Target, a DUF3990 domain-containing protein from the Bacillus cereus group: MKINLYHRASKEKAESIMKNGFRLPDESGRWGKGIYFATTDNWQISSFGDTVIKAVVDSSDILSRKYELIARDYDLDLEEPEGYTHMDEFVTRILRYKGIAIDYENNEYEDIEVCIYDTSVLLGIQILSCG

Starting binder: MRLSPEEEAIYRRAGSEVGERIVRDHAPTIRRVARRAIRNGLTPAEAARELISILERFAAGAPPDGARDIRAEIAFLRDHGEEFMDAAMAEERQ

Computed backbone of the complex, before any changes:
């Protein structure tokens, strides 16, 4: 099943992404070293200044989990930073997925946070037009 | 890779590629299980069963090739896990 992914960047960064592709960061975010997306375009653009990039991924490449079940299923302490900042290594090396999708369930935007550890799975990369 | 030299030697003496993978891939989980086992008064055999239970959950969440590799690790731990957790728990008490 195909999943739509949305990434916000500056215009300059978005243009670089369109020319060169996404590049994995050197620093870890909350769920490891990867590119962070949302599964919905829920936010409203009320003025110019924000550039949204859309990509597509196959759900078979993505480990999908509810936030509150991650600690139990993977024996993690989500109160400790090292409990999930190495998720990229765990998910890719041990579980053999290319990304993780975290469903927080009760967020106001009803979106799922997705971290992609292998940019080769991102398809159909395009800058969205506002509106 | 925070296992003691003694723990690593146990898996190396077994001559198993699977044992070496367990040390490389699962050291953080092994340390957490050992600490919980000490705190909760578990035996090394009970700690080994907990570690196996955790790895069973990893395998259930993995695609076929990942699950196959993890199941080989579980099988190895059924044969050697008590002795390994005895060493891991001893190291944690220090």
């Amino acid at each position: 099943m195909k999943i739509n992914l949305y990434h916000r960047a500056s215009k300059e960064k978005a243009e670089s992404i369109m020319k060169n592709g996404f590049r994995l960061p050197d620093e870890s975010g909350r769920w490891g070293k990867g590119i962070y997306f949302a599964t919905t375009d829920n936010w409203q653009i009320s003025s110019f200044g924000d550039t949204v990039i859309k990509a597509v991924v196959d759900s078979s490449d993505i480990l999908s989990r509810k936030y509150e079940l991650i600690a139990r299923d993977y024996d993690l302490d989500l109160e400790e930073p090292e409990g999930y900042t190495h998720m990229d290594e765990f998910v890719t090396r041990i579980l053999r997925y290319k990304g993780i999708a975290i469903d927080y369930e009760n967020n106001e935007y009803e979106d799922i946070e997705v971290c992609i550890y292998d940019t080769s799975v991102l398809l159909g990369i395009q800058i969205l037009s506002c509106g | 890779m925070r296992l003691s030299p003694e723990e690593e030697a146990i898996y190396r003496r077994a001559g198993s590629e699977v044992g070496e993978r367990i040390v490389r891939d699962h050291a953080p989980t092994i340390r957490r299980v050992a600490r919980r086992a000490i705190r909760n008064g578990l035996t090394p055999a009970e700690a080994a069963r907990e570690l196996i239970s955790i790895l069973e959950r990893f395998a259930a969440g993995a695609p076929p090739d990942g699950a196959r590799d993890i199941r080989a690790e579980i099988a190895f731990l059924r044969d050697h896990g008590e002795e390994f957790m005895d060493a891991a728990m001893a190291e944690e008490r220090q």

Every structure and binding outcome here is predicted by computation, and none comes from an experiment.

## Mutant 1

What do D25F and D69E do to the starting binder, the first reference?

They bring a large predicted loss. In the reference, D25 on helix 2 forms a salt bridge with target R93 and rests against target I94, while D69 on helix 4 pairs with target R96. The mutant has no reliable placement on the target. Phenylalanine removes a charge and glutamate moves one outward, so either could be responsible.

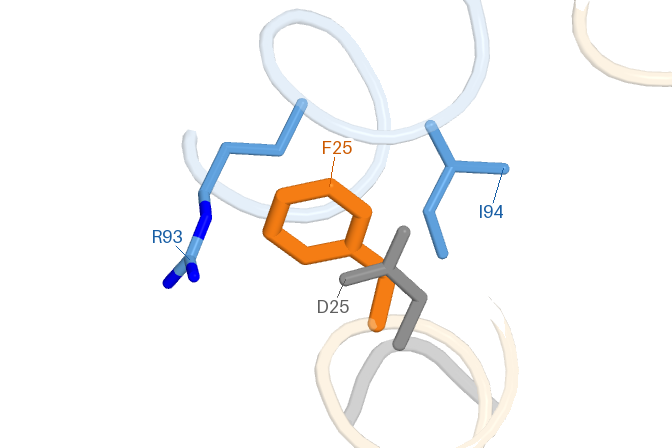
D25F beside target R93 and I94, with the old side chain in gray, the new one in orange and target residues in blue. Throughout, dashed lines are the polar contacts of just the one model drawn; only those that persist from model to model count as bonds in the text.

## Mutant 2

How does the binder fare with R36S and R57E?

The predicted effect is strongly negative, and no dependable complex emerges. Binder R36 normally pairs with target D75, and R57 on helix 3 hydrogen-bonds to the backbone of target R72. Serine cannot supply the positive charge, and glutamate cannot donate the hydrogen bond, so both changes may contribute.

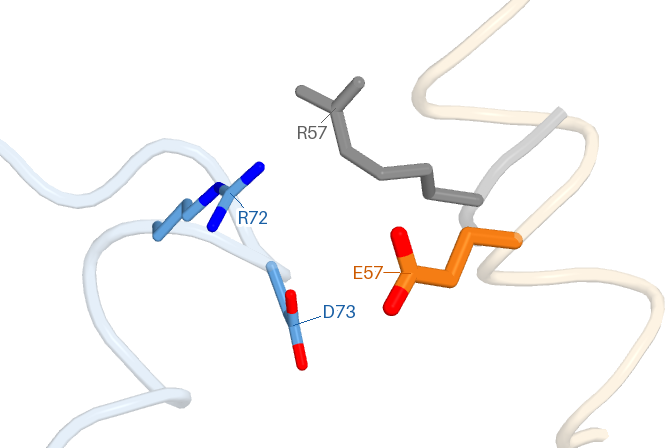
R57E with target R72 and D73.

## Mutant 3

What follows from I22T in helix 2 and E73F in helix 4?

The result is a predicted gain, and this mutant becomes the reference, carrying both changes forward. Neither position touches the target consistently, before or after. Elsewhere, binder I70 comes to rest on target I94, while binder D25 loses its salt bridge to target R93 and its packing against I94. The helices may settle differently, but the contacts do not reveal which change helps.

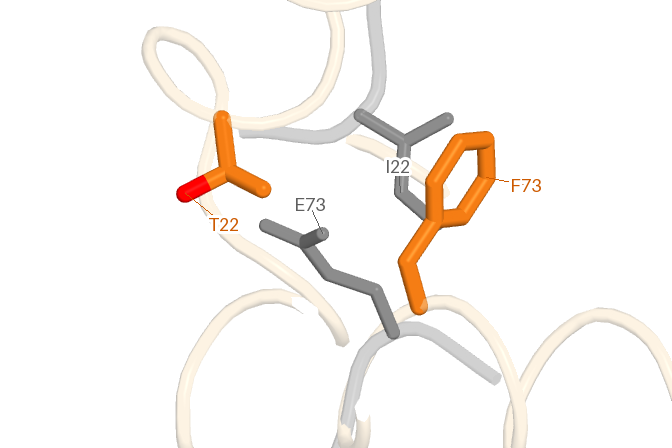
I22T and E73F, with the old binder laid onto the new pose and no target residue near enough to draw.

## Mutant 4

Does combining I54A with G66D help or hurt?

It is predicted to be highly deleterious, and the binding mode becomes uncertain. In the reference, I54 on helix 3 leans on target D75, and G66 on helix 4 just grazes target I94 and R96. Alanine offers less packing surface, while aspartate may crowd a spot where glycine fits easily.

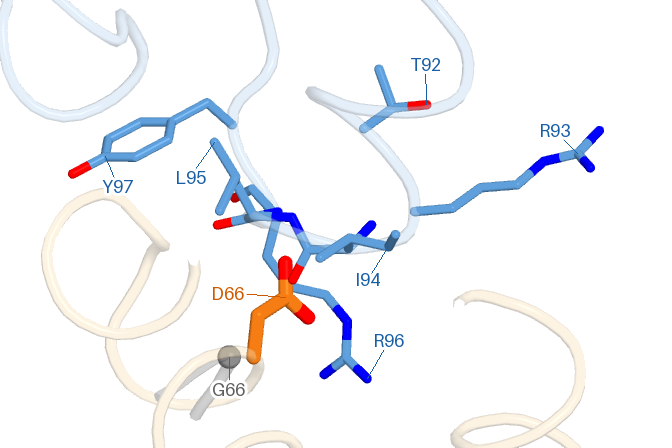
G66D laid onto the reference pose, beside target residues T92 through Y97.

## Mutant 5

What happens with R32V and I54Y?

A large loss is predicted, with no trustworthy pose. Binder R32 on helix 2 holds target D75 through a salt bridge and a hydrogen bond to its backbone, neither of which a valine side chain can make. Tyrosine may also be too bulky to replace I54 against that same aspartate.

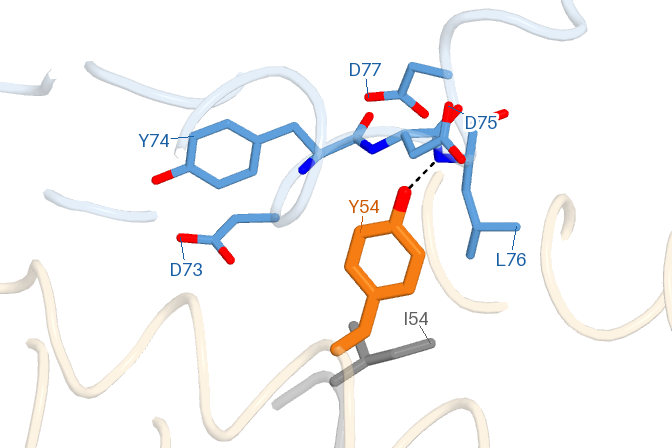
I54Y with target residues D73 through D77.

## Mutant 6

How do A62Q and D65W compare with the reference?

Their predicted effect is sharply negative. Reference A62, in the loop between helices 3 and 4, sits against target L95, and binder D65 forms a salt bridge with target R96. The new contacts cannot be assigned reliably, but a longer polar group beside leucine and the removal of an acid beside arginine are both plausible costs.

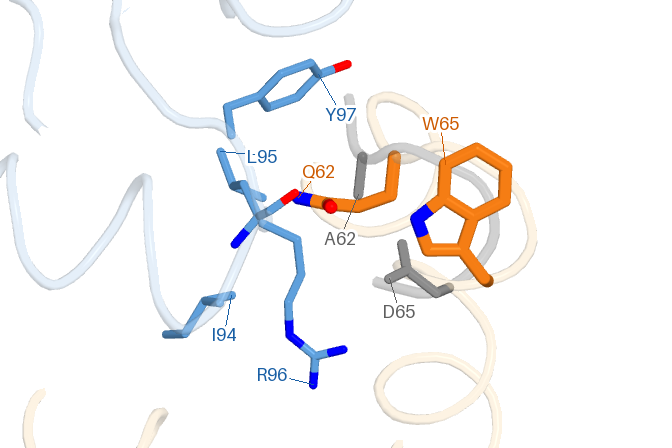
D65W and A62Q laid onto the reference pose, near target I94, L95, R96 and Y97.

## Mutant 7

What is the effect of R36H together with G66E?

The pair gives a large predicted loss and leaves the binder's position unresolved. Histidine is shorter than arginine and mostly uncharged, making it a poor substitute in the salt bridge to target D75. Glutamate, like aspartate earlier, may lack room where G66 approaches target I94 and R96.

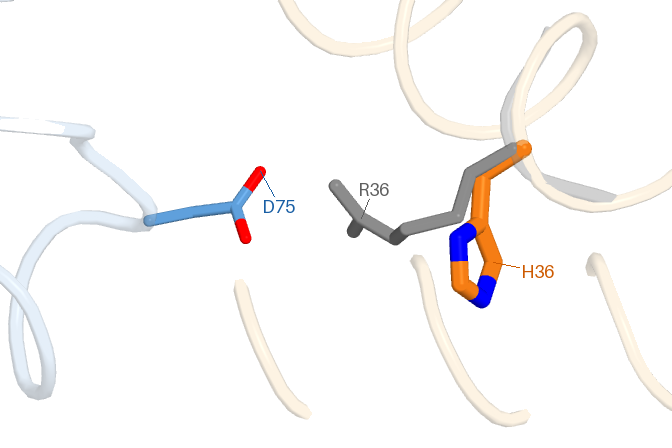
R36H laid onto the reference pose, with target D75.

## Mutant 8

Where do I54M and D65L leave the design?

They are predicted to be deleterious, though less so than the earlier losses. M54 still lies against target D75, suggesting that a flexible nonpolar chain can partly stand in for isoleucine. L65 gives up the salt bridge to target R96 and finds no lasting contact, and binder R57 loses its hydrogen bond to target R72. These missing polar interactions probably explain the decline.

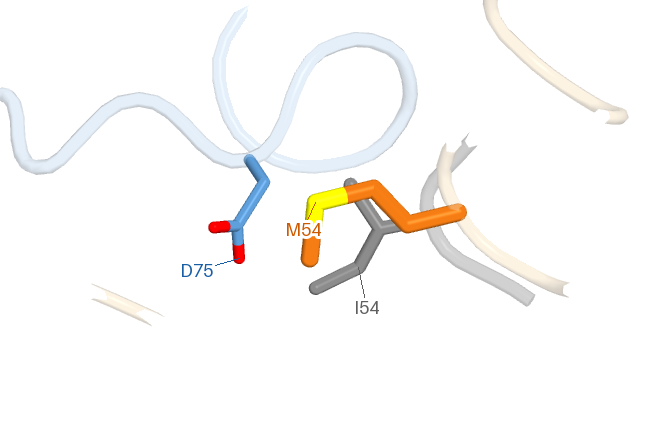
I54M beside target D75.

## Mutant 9

What if R32V is paired with D69I?

The predicted loss is large, and the complex cannot be modelled with confidence. Branched hydrocarbons replace the binder's charged partners for target D75 and R96. Those target residues probably need an opposite charge more than a nonpolar neighbor.

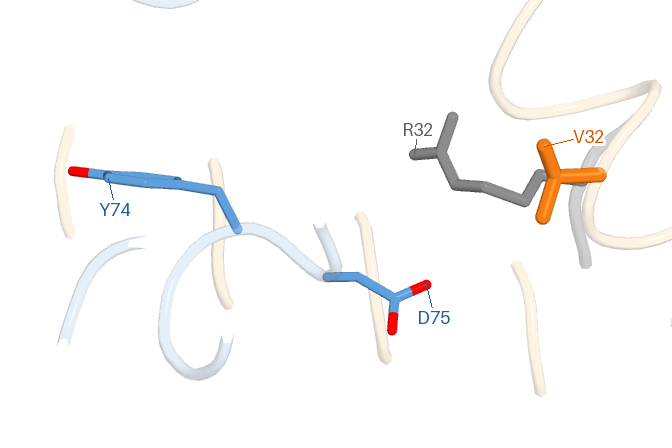
R32V with target Y74 and D75.

## Mutant 10

How does the design respond to F58D and D69E?

The effect is predicted to be strongly negative, with no settled pose. Binder F58 on helix 3 nestles against target Y74 and F90, and burying a carboxylate among these rings would probably be costly. D69E keeps the charge facing target R96, but its extra length cannot be assumed harmless.

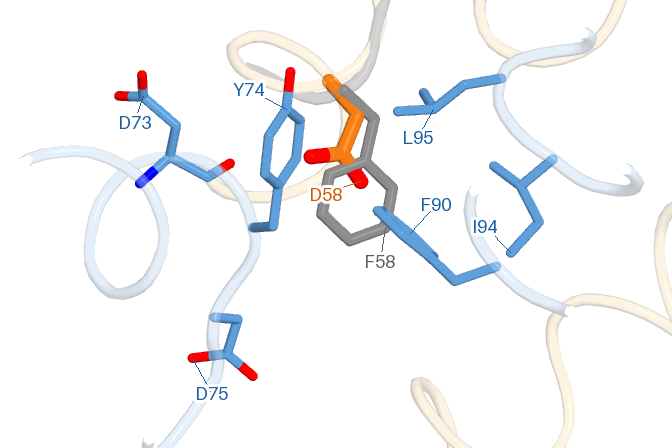
F58D laid onto the reference pose, among target residues including Y74, F90, I94 and L95.

## Mutant 11

What comes of I54Y plus I70M?

A large predicted loss follows. The reference isoleucines contact target D75 and I94, respectively, whereas the mutant cannot be placed reliably. Their compact, branched shape may fit better than a broad ring or a longer chain, although the individual effects are not separated.

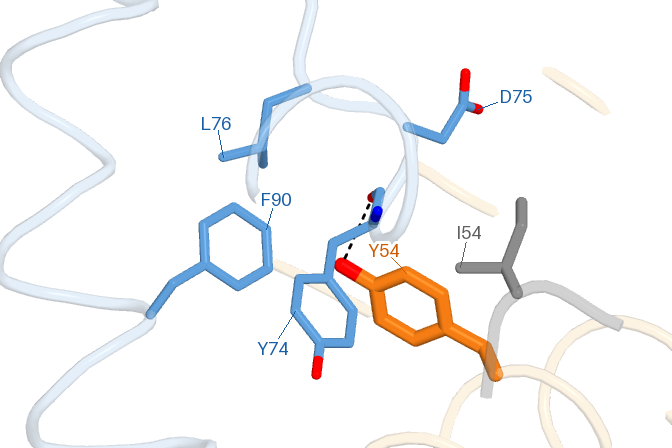
I54Y with target Y74, D75, L76 and F90.

## Mutant 12

What do the neighboring changes R57N and F58D do?

They are predicted to be severely deleterious, and no clear binding mode remains. Reference R57 reaches the backbone of target R72 and lies along target D73, a span probably too long for asparagine. F58D again removes the ring that meets target Y74 and F90.

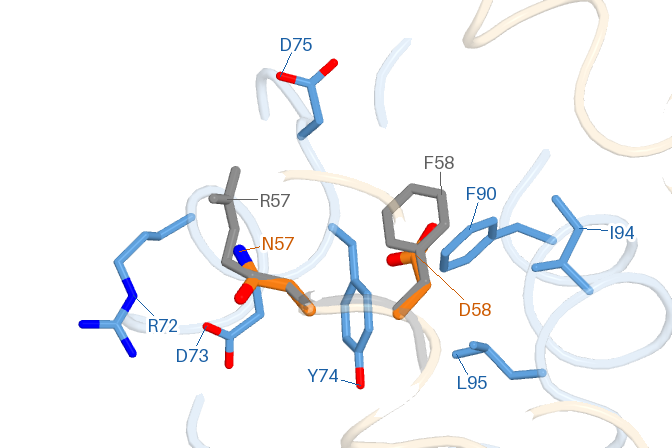
F58D and R57N laid onto the reference pose, with target residues including R72, D73, Y74 and F90.

## Mutant 13

Which way do D25Y and G61V move the prediction?

They produce a large predicted loss. Y25 rests on target R93, which D25 only brushes. V61, at the end of helix 3, keeps glycine's backbone hydrogen bond to target Y97 and adds packing against target L63, R65, Y74 and L95. These richer contacts do not explain the result, though valine might strain the backbone where it turns into the loop.

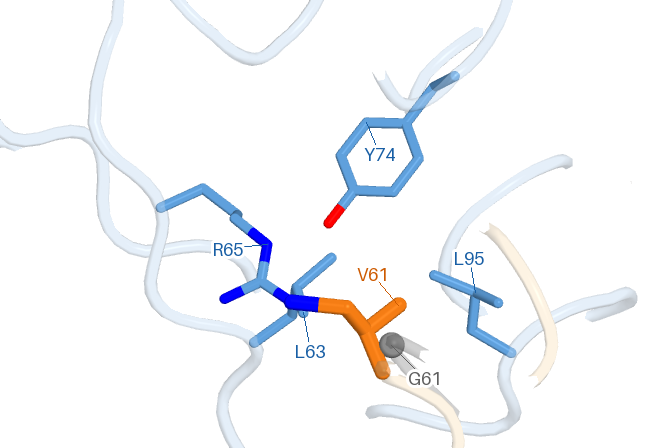
G61V with target L63, R65, Y74 and L95.

## Mutant 14

How do R32L and R57E perform together?

Their predicted effect is heavily negative, leaving no credible pose. Leucine cannot reproduce R32's polar hold on target D75. Glutamate replaces the hydrogen-bond donor to target R72 and may also be repelled by target D73.

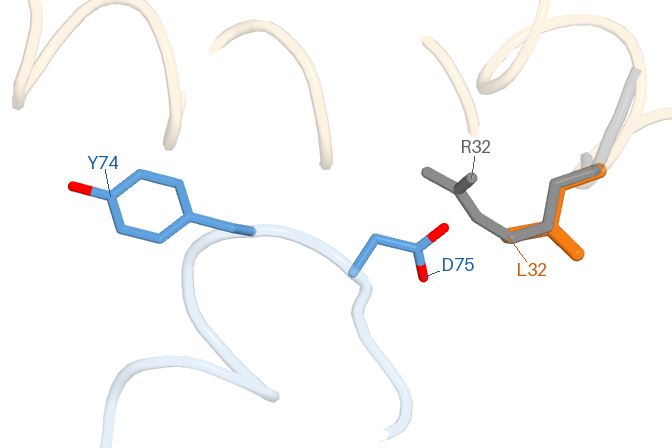
R32L laid onto the reference pose, beside target Y74 and D75.

## Mutant 15

What results from R57P and G66S?

The predicted loss is large. P57 lacks arginine's hydrogen bond to target R72, only skims target D73 and Y74, and may distort helix 3. S66 goes beyond glycine's light touch, hydrogen-bonding to the backbone of target I94 and contacting target R96. Binder F58 also gains contact with target I94, but binder I70 loses it, and binder P63 parts from target R96. The new interactions apparently fail to offset the disruption.

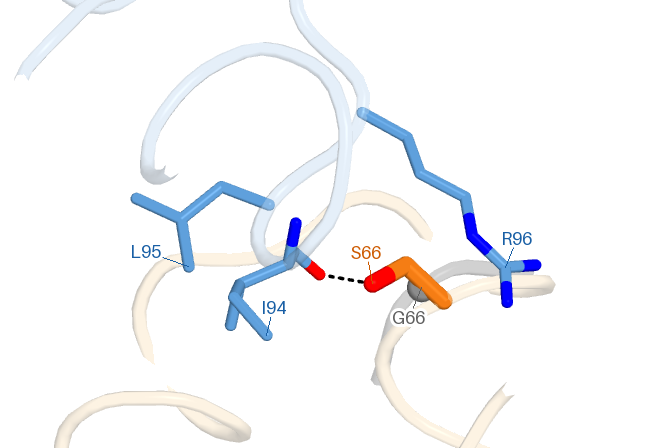
G66S with target I94, L95 and R96.

## Mutant 16

What should be expected of R32Y with I54N?

The combination is predicted to be very deleterious, and its placement is uncertain. Both original residues meet target D75. Tyrosine and asparagine can donate hydrogen bonds, but that seems a poor exchange for arginine's charge and isoleucine's nonpolar surface.

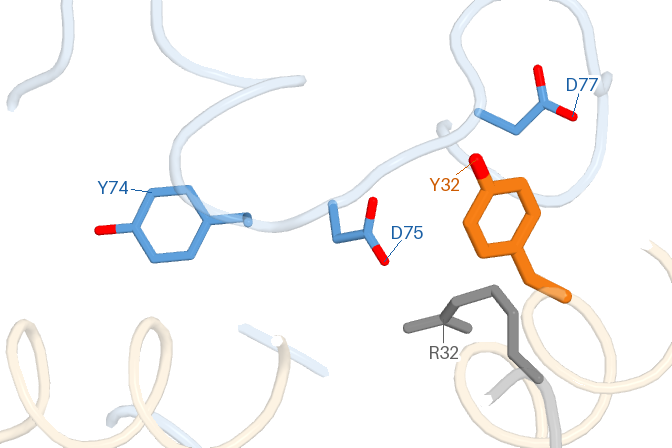
R32Y with target Y74, D75 and D77.

## Mutant 17

How do the aromatic changes H26W and R57Y turn out?

They give a large predicted loss, without a well-defined complex. Binder H26 on helix 2 sits against target I94, where tryptophan may be too large. Tyrosine at 57 removes the flexible, positive side chain that reaches target R72 and D73.

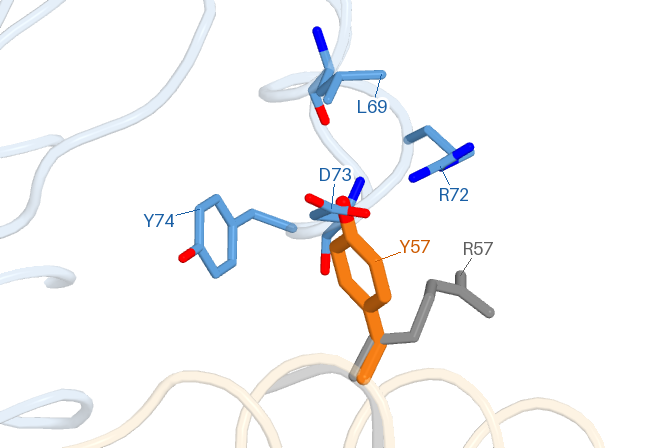
R57Y laid onto the reference pose, near target L69, R72, D73 and Y74.

## Mutant 18

What about H26F combined with I70M?

The predicted effect is strongly negative. Both new side chains retain their predecessors' contact with target I94, and M70 also reaches target L95. The contacts offer no clear explanation, although the exact shape or polarity of the residues around target I94 may matter.

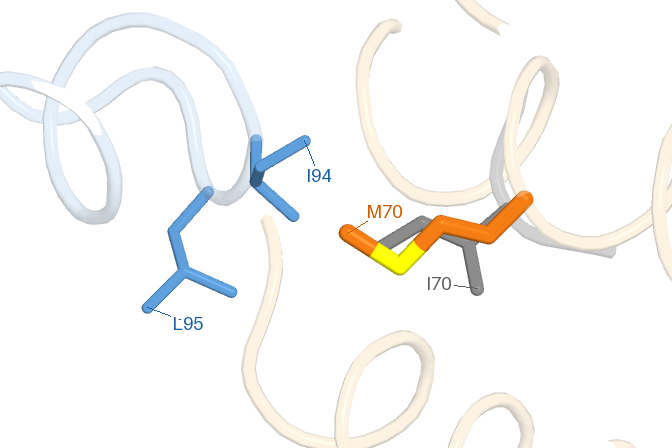
I70M with target I94 and L95.

## Mutant 19

What do P63R in the loop and R68E in helix 4 do?

They yield a large predicted gain, and the mutant becomes the reference. Like proline, R63 lies against target R96 and Y97, but it adds a salt bridge to target D61 and a main-chain hydrogen bond with the backbone of target L95. Arginine brings a long, charged side chain and the backbone NH that proline lacks. Position 68 has no persistent target contact in either form, so P63R is the likelier cause, though it is never tested alone.

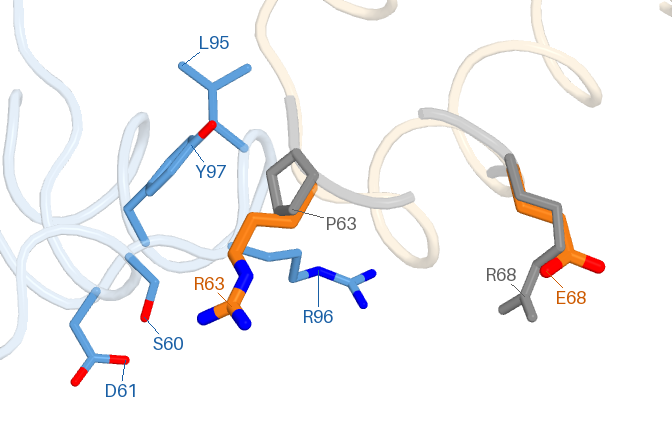
P63R and R68E with target S60, D61, L95, R96 and Y97.

## What the predictions favor

The best design is mutant 19, which carries I22T, P63R, R68E and E73F and shows a large predicted gain over the start.

Final binder: MRLSPEEEAIYRRAGSEVGERTVRDHAPTIRRVARRAIRNGLTPAEAARELISILERFAAGARPDGAEDIRAFIAFLRDHGEEFMDAAMAEERQ

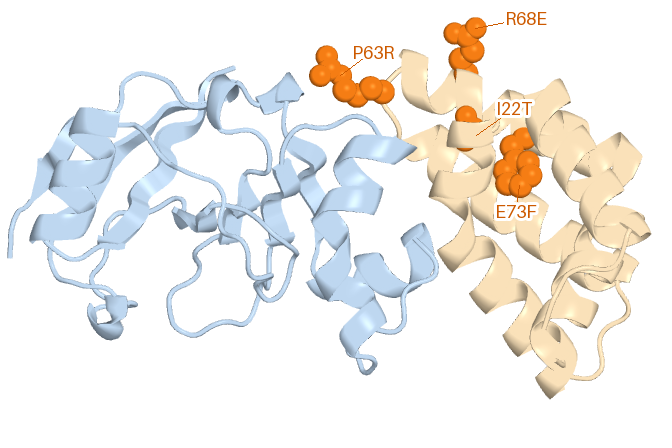
The whole final complex, with the target in pale blue, the binder in pale orange and side chains that differ from the start as orange spheres.

Because every mutant combines two changes, preferences at single positions are inferences. The predictions favor complementary charges: binder arginines at 32 and 36 for target D75, and binder aspartates at 65 and 69 for target R96. They also favor arginine at 57 for the backbone of target R72, and at 63, where the side chain can reach target D61 while the main chain bonds to target L95.

For packing, they favor an aromatic F58 against target Y74 and F90, I54 against target D75, and H26 and I70 around target I94, with D25 beside target R93. Small residues suit binder positions 61, 62 and 66, close to the target stretch from I94 to Y97. Positions away from the interface can matter too, as the I22T and E73F pair suggests.

The predictions argue against removing the charges that face target D75 and R96, putting an acid in place of F58, introducing proline into helix 3, or enlarging the small interface residues. Extra contact alone is not enough: the favored binder adds polar interactions while keeping its close fit and its charge pairing with target D75 and R96.